# Reshaping a minibinder against a thioesterase-like protein from Vagococcus

An exposed β-strand beside a helix poses a mixed chemical problem. The strand offers backbone hydrogen bonds that demand precise geometry, while the helix places greasy side chains next to acidic ones that are costly to strip of water. Here the site belongs to a fluoroacetyl-CoA-specific thioesterase-like domain-containing protein from Vagococcus, and its partner is a 91-residue minibinder. Nothing is measured in a lab: the structures are computed, and each effect is judged from the predicted interface.

Target sequence: MTELIKHYHVTEEQSAKAVGSGSLLVLATPSAIAMVENTCMLISEELTKESETSVGTAINFNHLKASLIGAEIKVVAQLVEENGRKLEFTFEVFDQDKLIANGSHTRFIVEIEKFLSHIE

Starting binder: GALRRYLERVVESNLDELARDPPRSPGDVDVEAVRDGDRVVFSLYVRIPGGRMLLLEARFPRRSDERAAEAERLARELRARARERVRRLRQ

Computed backbone of the complex, before any changes:
Amino acid sequence: MTELIKHYHVTEEQSAKAVGSGSLLVLATPSAIAMVENTCMLISEELTKESETSVGTAINFNHLKASLIGAEIKVVAQLVEENGRKLEFTFEVFDQDKLIANGSHTRFIVEIEKFLSHIE
Amino acid sequence: GALRRYLERVVESNLDELARDPPRSPGDVDVEAVRDGDRVVFSLYVRIPGGRMLLLEARFPRRSDERAAEAERLARELRARARERVRRLRQ
């Protein structure tokens, strides 16, 4: 079972004010989601060929506590199920030793050229 | 192979982020791979005043002595590349 722990630093561009999801200079929920997606995507790279990538299709994200600009965020993500092309992850997100978010995330492995051709 | 692509990707992603928002007075980086039972623990740290800061820790199945040795070799290779990149950022 593959686990990845990755650290992120909260910048002003990742604030709710900057991304337009709120008015405060605190880590925006969508920015924290992007950190989780980045961590899960990196885990998936062990499973993809060069012609493939994974794409996110769902996330359940519980944002439990706010974090200030400059905070160090730790994402702990684990691949918990691989079923064909479908990948299921769980995650926990920390600010120092405090749990600030948790949830689950689904990604699918796709062939890059085929996937892009179907969008058009 | 797949292990090389994975470990290169996680290291480079973190170095890209470090370059965009470095800590105060960053020192050298370290990349380590150690065997821990049936797993390999692969870690990236940056030295800072008063200690070091963990940037990532990947834990994955060892599967064989050959795969663990590959991870160890990759850690040494990636450490050299990462230190060179961080040196350029400090210039």

At the start, the binder's third strand pairs with target Glu3, Ile5 and His7, and its first helix lies across target Leu42, Glu45 and Glu46. Target residues are always labelled as such; all others are the binder's. Each variant is compared with the reference, the best design so far.

## Asn14Glu

In the Asn14Glu variant, the binder's predicted hold on the target is stronger. Asn14, in the first helix, only rests against target Lys6. Glutamate forms a salt bridge with that lysine and a hydrogen bond to the backbone of target His7.

The neighbours adjust too: Ser13 bonds to target Lys6, and Glu17 leaves it for the backbone of target His9. The gain may come from this whole rearrangement as much as from the new charge. The variant becomes the reference.

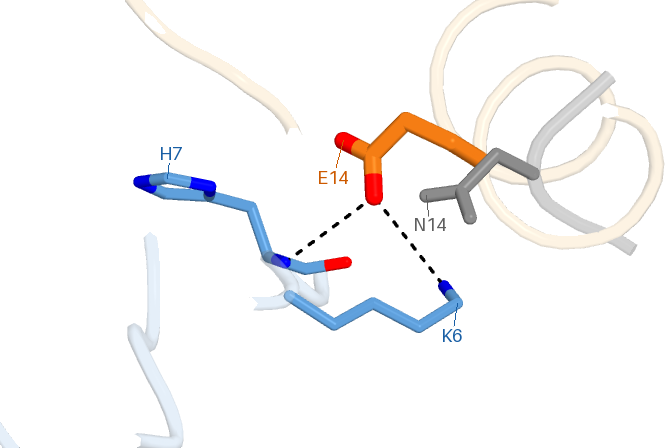
Asn14Glu beside target Lys6 and His7, with the old side chain gray, the new one orange and target residues blue. Throughout, dashed lines are the polar contacts of just the one model drawn; the discussion ignores those that don't recur across predictions.

## Arg20Ala + Leu56Ala

Swapped into the reference, Arg20Ala + Leu56Ala boosts predicted binding. Loop residue 20 gives up its contact with target His9, and strand residue 56 leaves target Leu4 and only grazes target Ile5. Meanwhile, Leu55 recovers a backbone pairing with target His7 that the previous step lost. Less bulk may let the strands settle together, though neither change is tested alone. Both are kept.

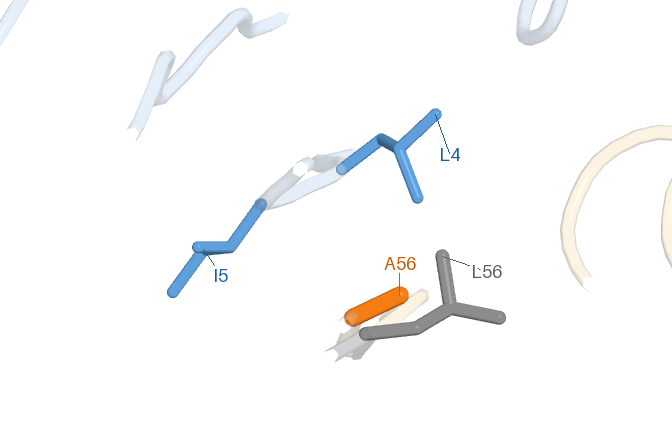
Leu56Ala beside target Leu4 and Ile5.

## Tyr6Met + Val10Ile

Carrying Tyr6Met + Val10Ile, the design is predicted to bind more strongly than the reference. In the first helix, Met6 keeps tyrosine's contacts with target Ile43, Glu45 and Glu46 but releases target Leu42, which the larger Ile10 now reaches. Phe60 and Pro61 also settle against target Thr2 and Met1. A flexible chain and a branched one plausibly share this surface well, and both carry forward.

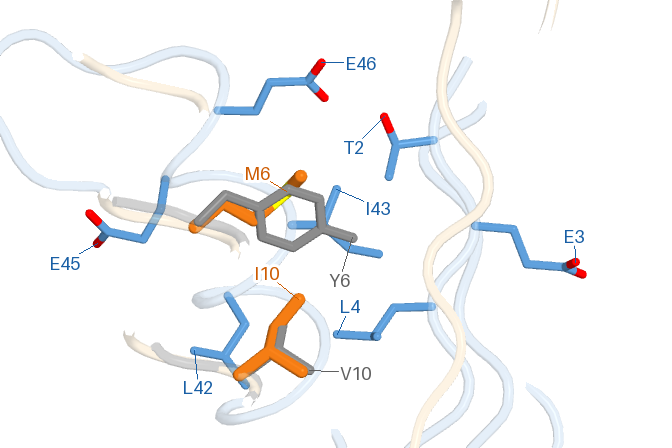
Tyr6Met + Val10Ile near target Leu4, Leu42, Ile43, Glu45 and Glu46.

## Arg59Trp + Arg67Tyr

In the Arg59Trp + Arg67Tyr variant, the modelled hold is far weaker. Trp59 preserves the strand's backbone pairing with target Glu3, but in the second helix Tyr67 offers target Glu46 only a hydrogen bond where arginine made a salt bridge. Removing positive charges near these acidic residues is a likely cost. The reference stands.

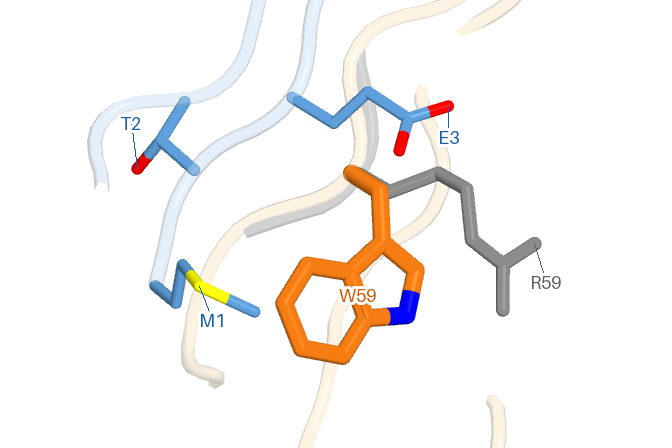
Arg59Trp beside target Met1, Thr2 and Glu3.

## Met6Leu + Pro61Asp

Introducing Met6Leu + Pro61Asp severely impairs predicted binding. Leucine retains only target Glu46 among methionine's partners, and Ile10 loses target Leu42. In the third strand, Asp61 exchanges packing against target Met1 for a hydrogen bond to its backbone. Thinner packing at either position could explain the loss, and neither change is kept.

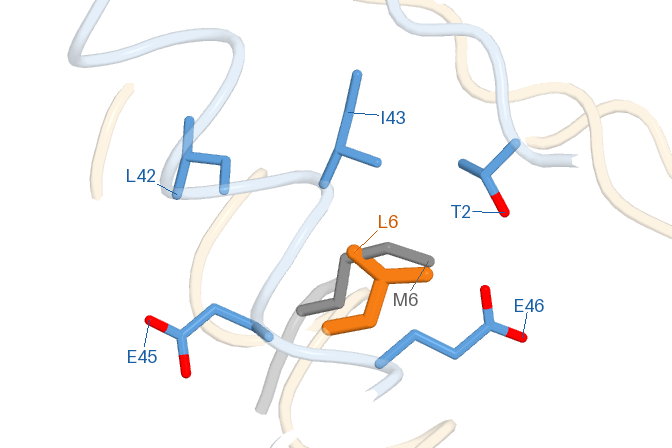
Met6Leu near target Leu42, Ile43, Glu45 and Glu46.

## Glu57Gln + Arg59Lys

With Glu57Gln + Arg59Lys, the design is expected to bind more weakly than the reference. Both strand positions keep their backbone bonds, to target Ile5 and Glu3 respectively. Farther away, Glu14 and Glu17 lose their bonds to the target backbone, so even conservative changes may shift the fit. The pair is dropped.

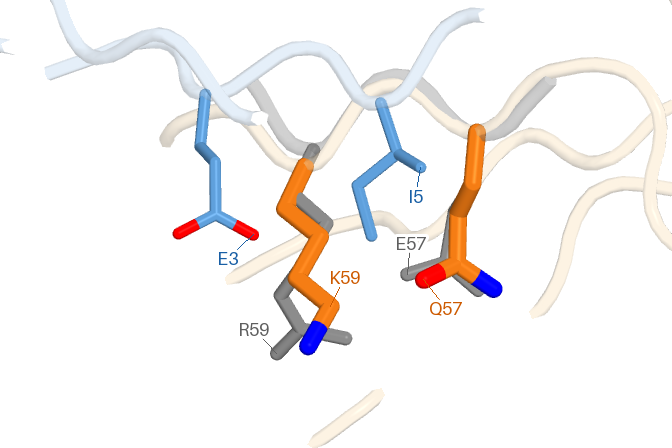
Glu57Gln + Arg59Lys opposite target Glu3 and Ile5.

## Glu57Lys

In the Glu57Lys variant, the computed hold is far weaker, and the binder can no longer be placed reliably. Glu57 pairs with target Ile5 through its backbone, which lysine could also do, so the contacts do not explain the result. This lone change does show that the side chain matters to the prediction. Glu57 stays.

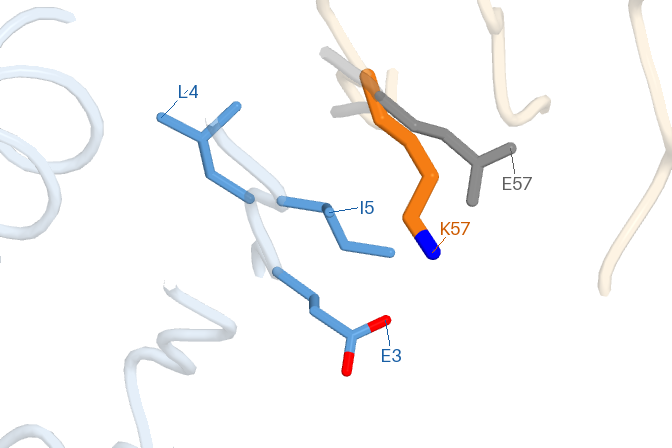
Glu57Lys laid onto the earlier design's pose, near target Glu3, Leu4 and Ile5.

## Arg9Lys + Glu57Pro

Placed in the reference, Arg9Lys + Glu57Pro sharply reduces predicted binding. Lys9 preserves the first helix's salt bridge to target Glu45, and Pro57 still bonds to the backbone of target Ile5, but Glu14 loses its bond to target His7. Proline lacks an amide hydrogen and fits strands poorly, making it the likelier, though unproven, cause. Both changes are discarded.

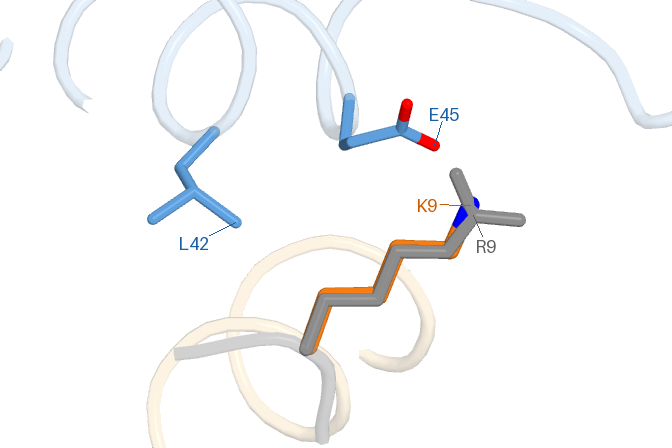
Arg9Lys beside target Leu42 and Glu45.

## Glu17Asp + Arg39Glu

Carrying Glu17Asp + Arg39Glu, the design is predicted to be a much weaker binder. Glu17 lies against target Tyr8 and reaches the backbone of target His9; the shorter aspartate turns to target Lys6 instead. In the second strand, Glu39 loses arginine's hydrogen bond to the backbone of target Met1. The new salt bridge apparently cannot repay losses at both ends of the target strand, and the reference remains.

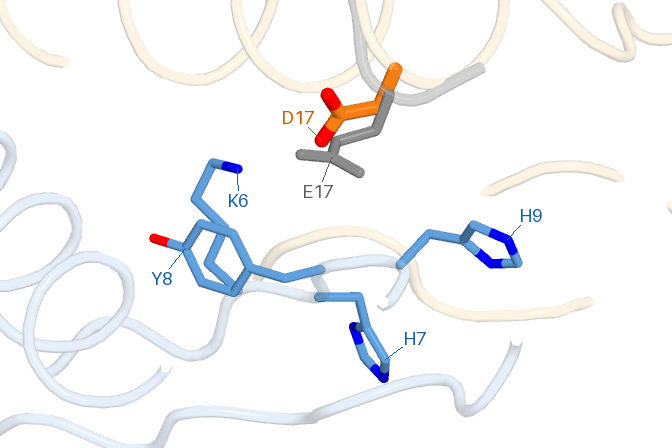
Glu17Asp near target Lys6, His7, Tyr8 and His9.

## Glu14Tyr + Ala58Arg

In the Glu14Tyr + Ala58Arg variant, the predicted hold is far weaker, and no dependable arrangement emerges. Tyrosine puts a bulky ring where glutamate met target Lys6, while arginine puts a long, charged chain where alanine just brushed target Glu3 and Leu4. Crowding is a reasonable guess at either site. Neither change is retained.

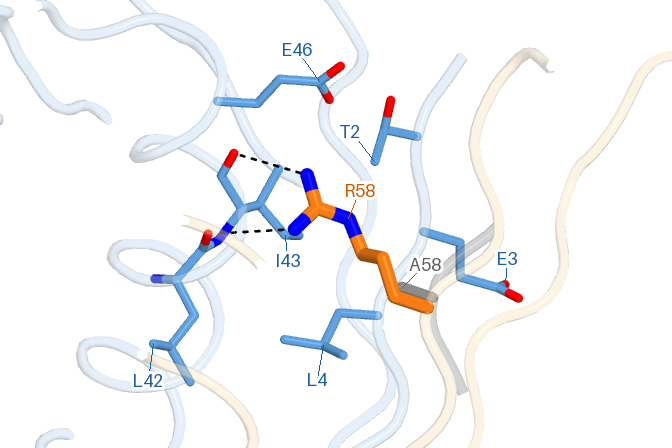
Ala58Arg near target Glu3, Leu4, Leu42, Ile43 and Glu46.

## Met6Phe + Arg63Ser

Swapping in Met6Phe + Arg63Ser greatly impairs modelled binding and leaves the binder's position uncertain. A rigid ring replaces methionine against the target helix, and loop residue 63 loses a positive charge at the fringe of target Glu46. Without a trustworthy structure, the contacts cannot assign a cause. The reference is unchanged.

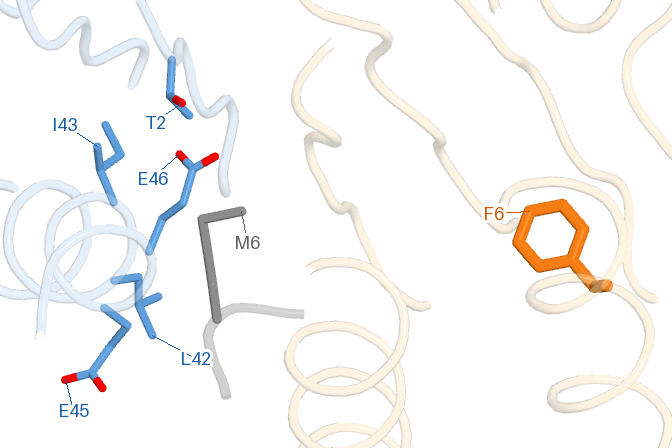
Met6Phe laid onto the earlier design's pose, near target Leu42, Ile43, Glu45 and Glu46.

## Arg5Lys + Glu14Pro

With Arg5Lys + Glu14Pro, the design is expected to bind far more weakly. Arg5, in the first helix, makes a salt bridge with target Glu45 and hydrogen bonds to target Glu45 and Thr48. Lysine has the same charge but lacks arginine's broad array of donors, and it hardly engages them. Pro14 loses glutamate's polar contacts and may also distort the helix. Both are set aside.

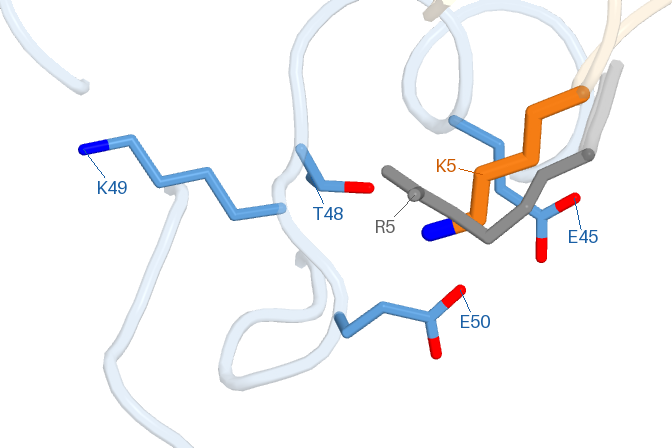
Arg5Lys near target Glu45, Thr48, Lys49 and Glu50.

## Glu14Ala + Leu44Ile

In the Glu14Ala + Leu44Ile variant, the predicted hold is stronger. Ala14 surrenders the salt bridge to target Lys6 and the bond to target His7. In exchange, Ser13 gains hydrogen bonds to target Asn38 and, through its own backbone, to target Lys6, against which Ala56 now rests.

A small residue 14 may let its neighbours close in, so glutamate's earlier benefit does not make it essential. Residue 44, in the second strand, has no lasting target contact before or after, but could act through the binder's fold. The pair enters the reference.

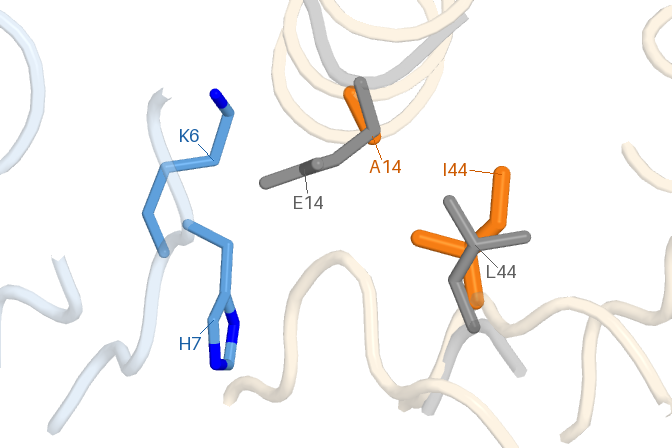
Glu14Ala + Leu44Ile, shown with target Lys6 and His7.

## Leu3Lys + Arg59Tyr

Added to the new reference, Leu3Lys + Arg59Tyr strongly impairs predicted binding. Residue 3, in the first helix, remains marginal to target Glu46. Tyr59 adds packing against target Glu3 and Ile5, but Arg67 loses its salt bridge to target Glu46, and Ser13 and Arg39 lose bonds to target Lys6 and Met1. The extra packing seems a poor trade, and neither change is kept.

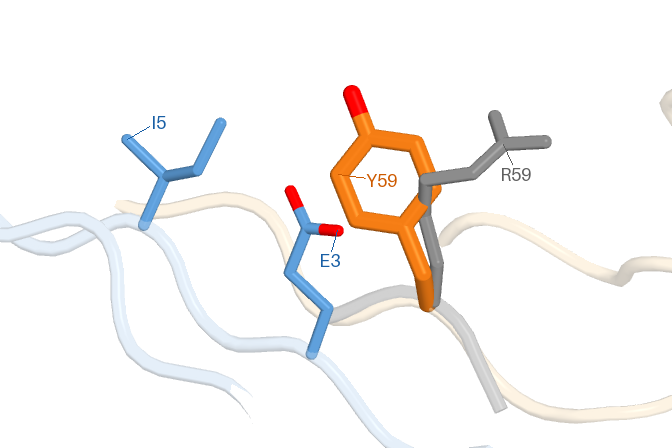
Arg59Tyr opposite target Glu3 and Ile5.

## Leu3Gln + Glu17Gln

Carrying Leu3Gln + Glu17Gln, the design is computed to be a far weaker binder. Gln3, like leucine, only skims target Glu46. Gln17 stays against target Tyr8 but bonds to target Lys6 and His7 instead of target His9. Ser13's backbone bond and Arg67's salt bridge disappear, suggesting a wider disturbance. The reference holds.

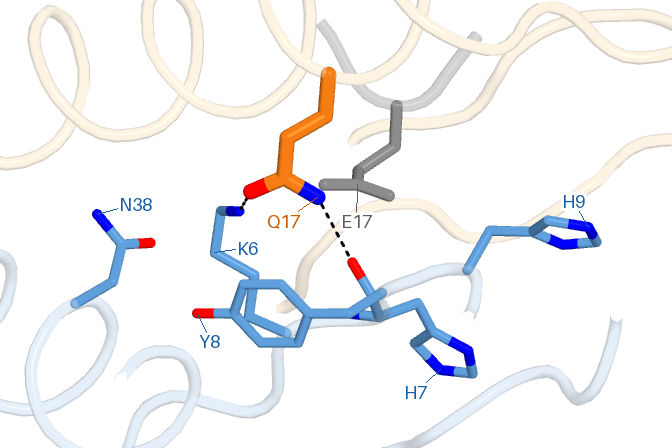
Glu17Gln near target Lys6, His7, Tyr8, His9 and Asn38.

## Glu17Met + Glu57Met

In the Glu17Met + Glu57Met variant, the modelled hold is weaker. The methionines lie against target Tyr8 and Ile5, but residue 17 no longer bonds to target His9, and Ser13 loses bonds to target Lys6 and Asn38. Asp21 picks up target His9, apparently without making up the difference. Both glutamates stay.

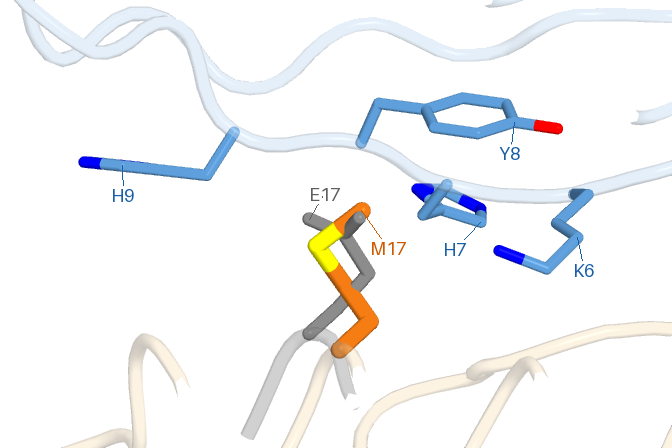
Glu17Met near target Lys6, His7, Tyr8 and His9.

## Met6Phe + Glu17Asp

Swapped into the reference, Met6Phe + Glu17Asp impairs predicted binding. Phe6 covers methionine's partners and adds target Leu42, so a ring can fit here. Asp17 again abandons target Tyr8 and His9 for target Lys6, which loses its contacts with Ala56 and the Ser13 backbone. That diversion may be the cost, though the changes are not separated. Neither is adopted.

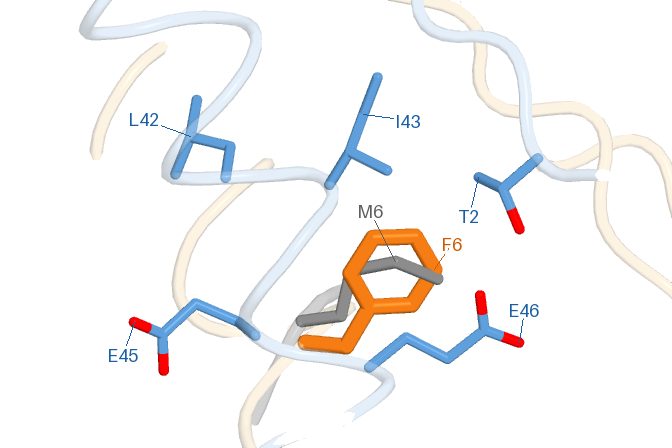
Met6Phe near target Leu42, Ile43, Glu45 and Glu46.

## The resulting design and what the target wants

The best design carries Tyr6Met + Val10Ile + Asn14Ala + Arg20Ala + Leu44Ile + Leu56Ala. It is predicted to bind far better than the start, with a confidently modelled interface.

Final binder: GALRRMLERIVESALDELAADPPRSPGDVDVEAVRDGDRVVFSIYVRIPGGRMLLAEARFPRRSDERAAEAERLARELRARARERVRRLRQ

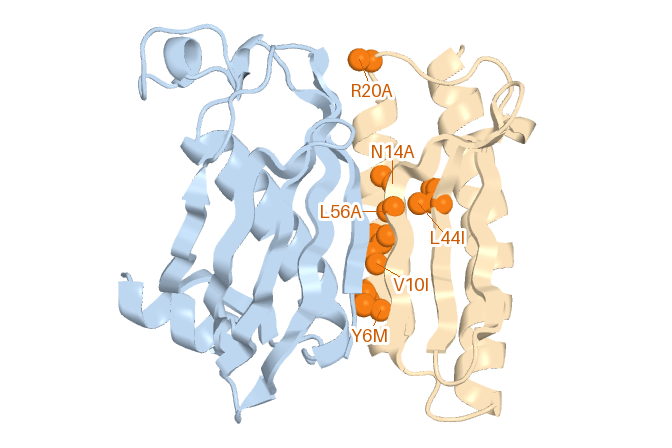
The final complex, with the target pale blue, the binder pale orange and side chains that differ from the start as orange spheres.

The predictions favor a binder strand whose backbone at positions 55, 57 and 59 pairs with target His7, Ile5 and Glu3. Glutamate at 57 and arginine at 59 fare best, although only position 57 is tested alone. Around the acidic target helix, they favor arginines at 5, 9 and 67 facing target Glu45 and Glu46, with Met6 and Ile10 supplying hydrophobic packing.

Near target Lys6, they favor small residues at 14 and 56, a hydrogen-bonding serine at 13, and a glutamate at 17 long enough to lie along target Tyr8 and reach target His9. Most changes come in pairs, so these preferences remain inferences. On that footing, the predictions argue against lysine at 57, prolines within the contact helix or mid-strand, shortening or neutralizing Glu17, and gaining packing at the expense of established polar contacts.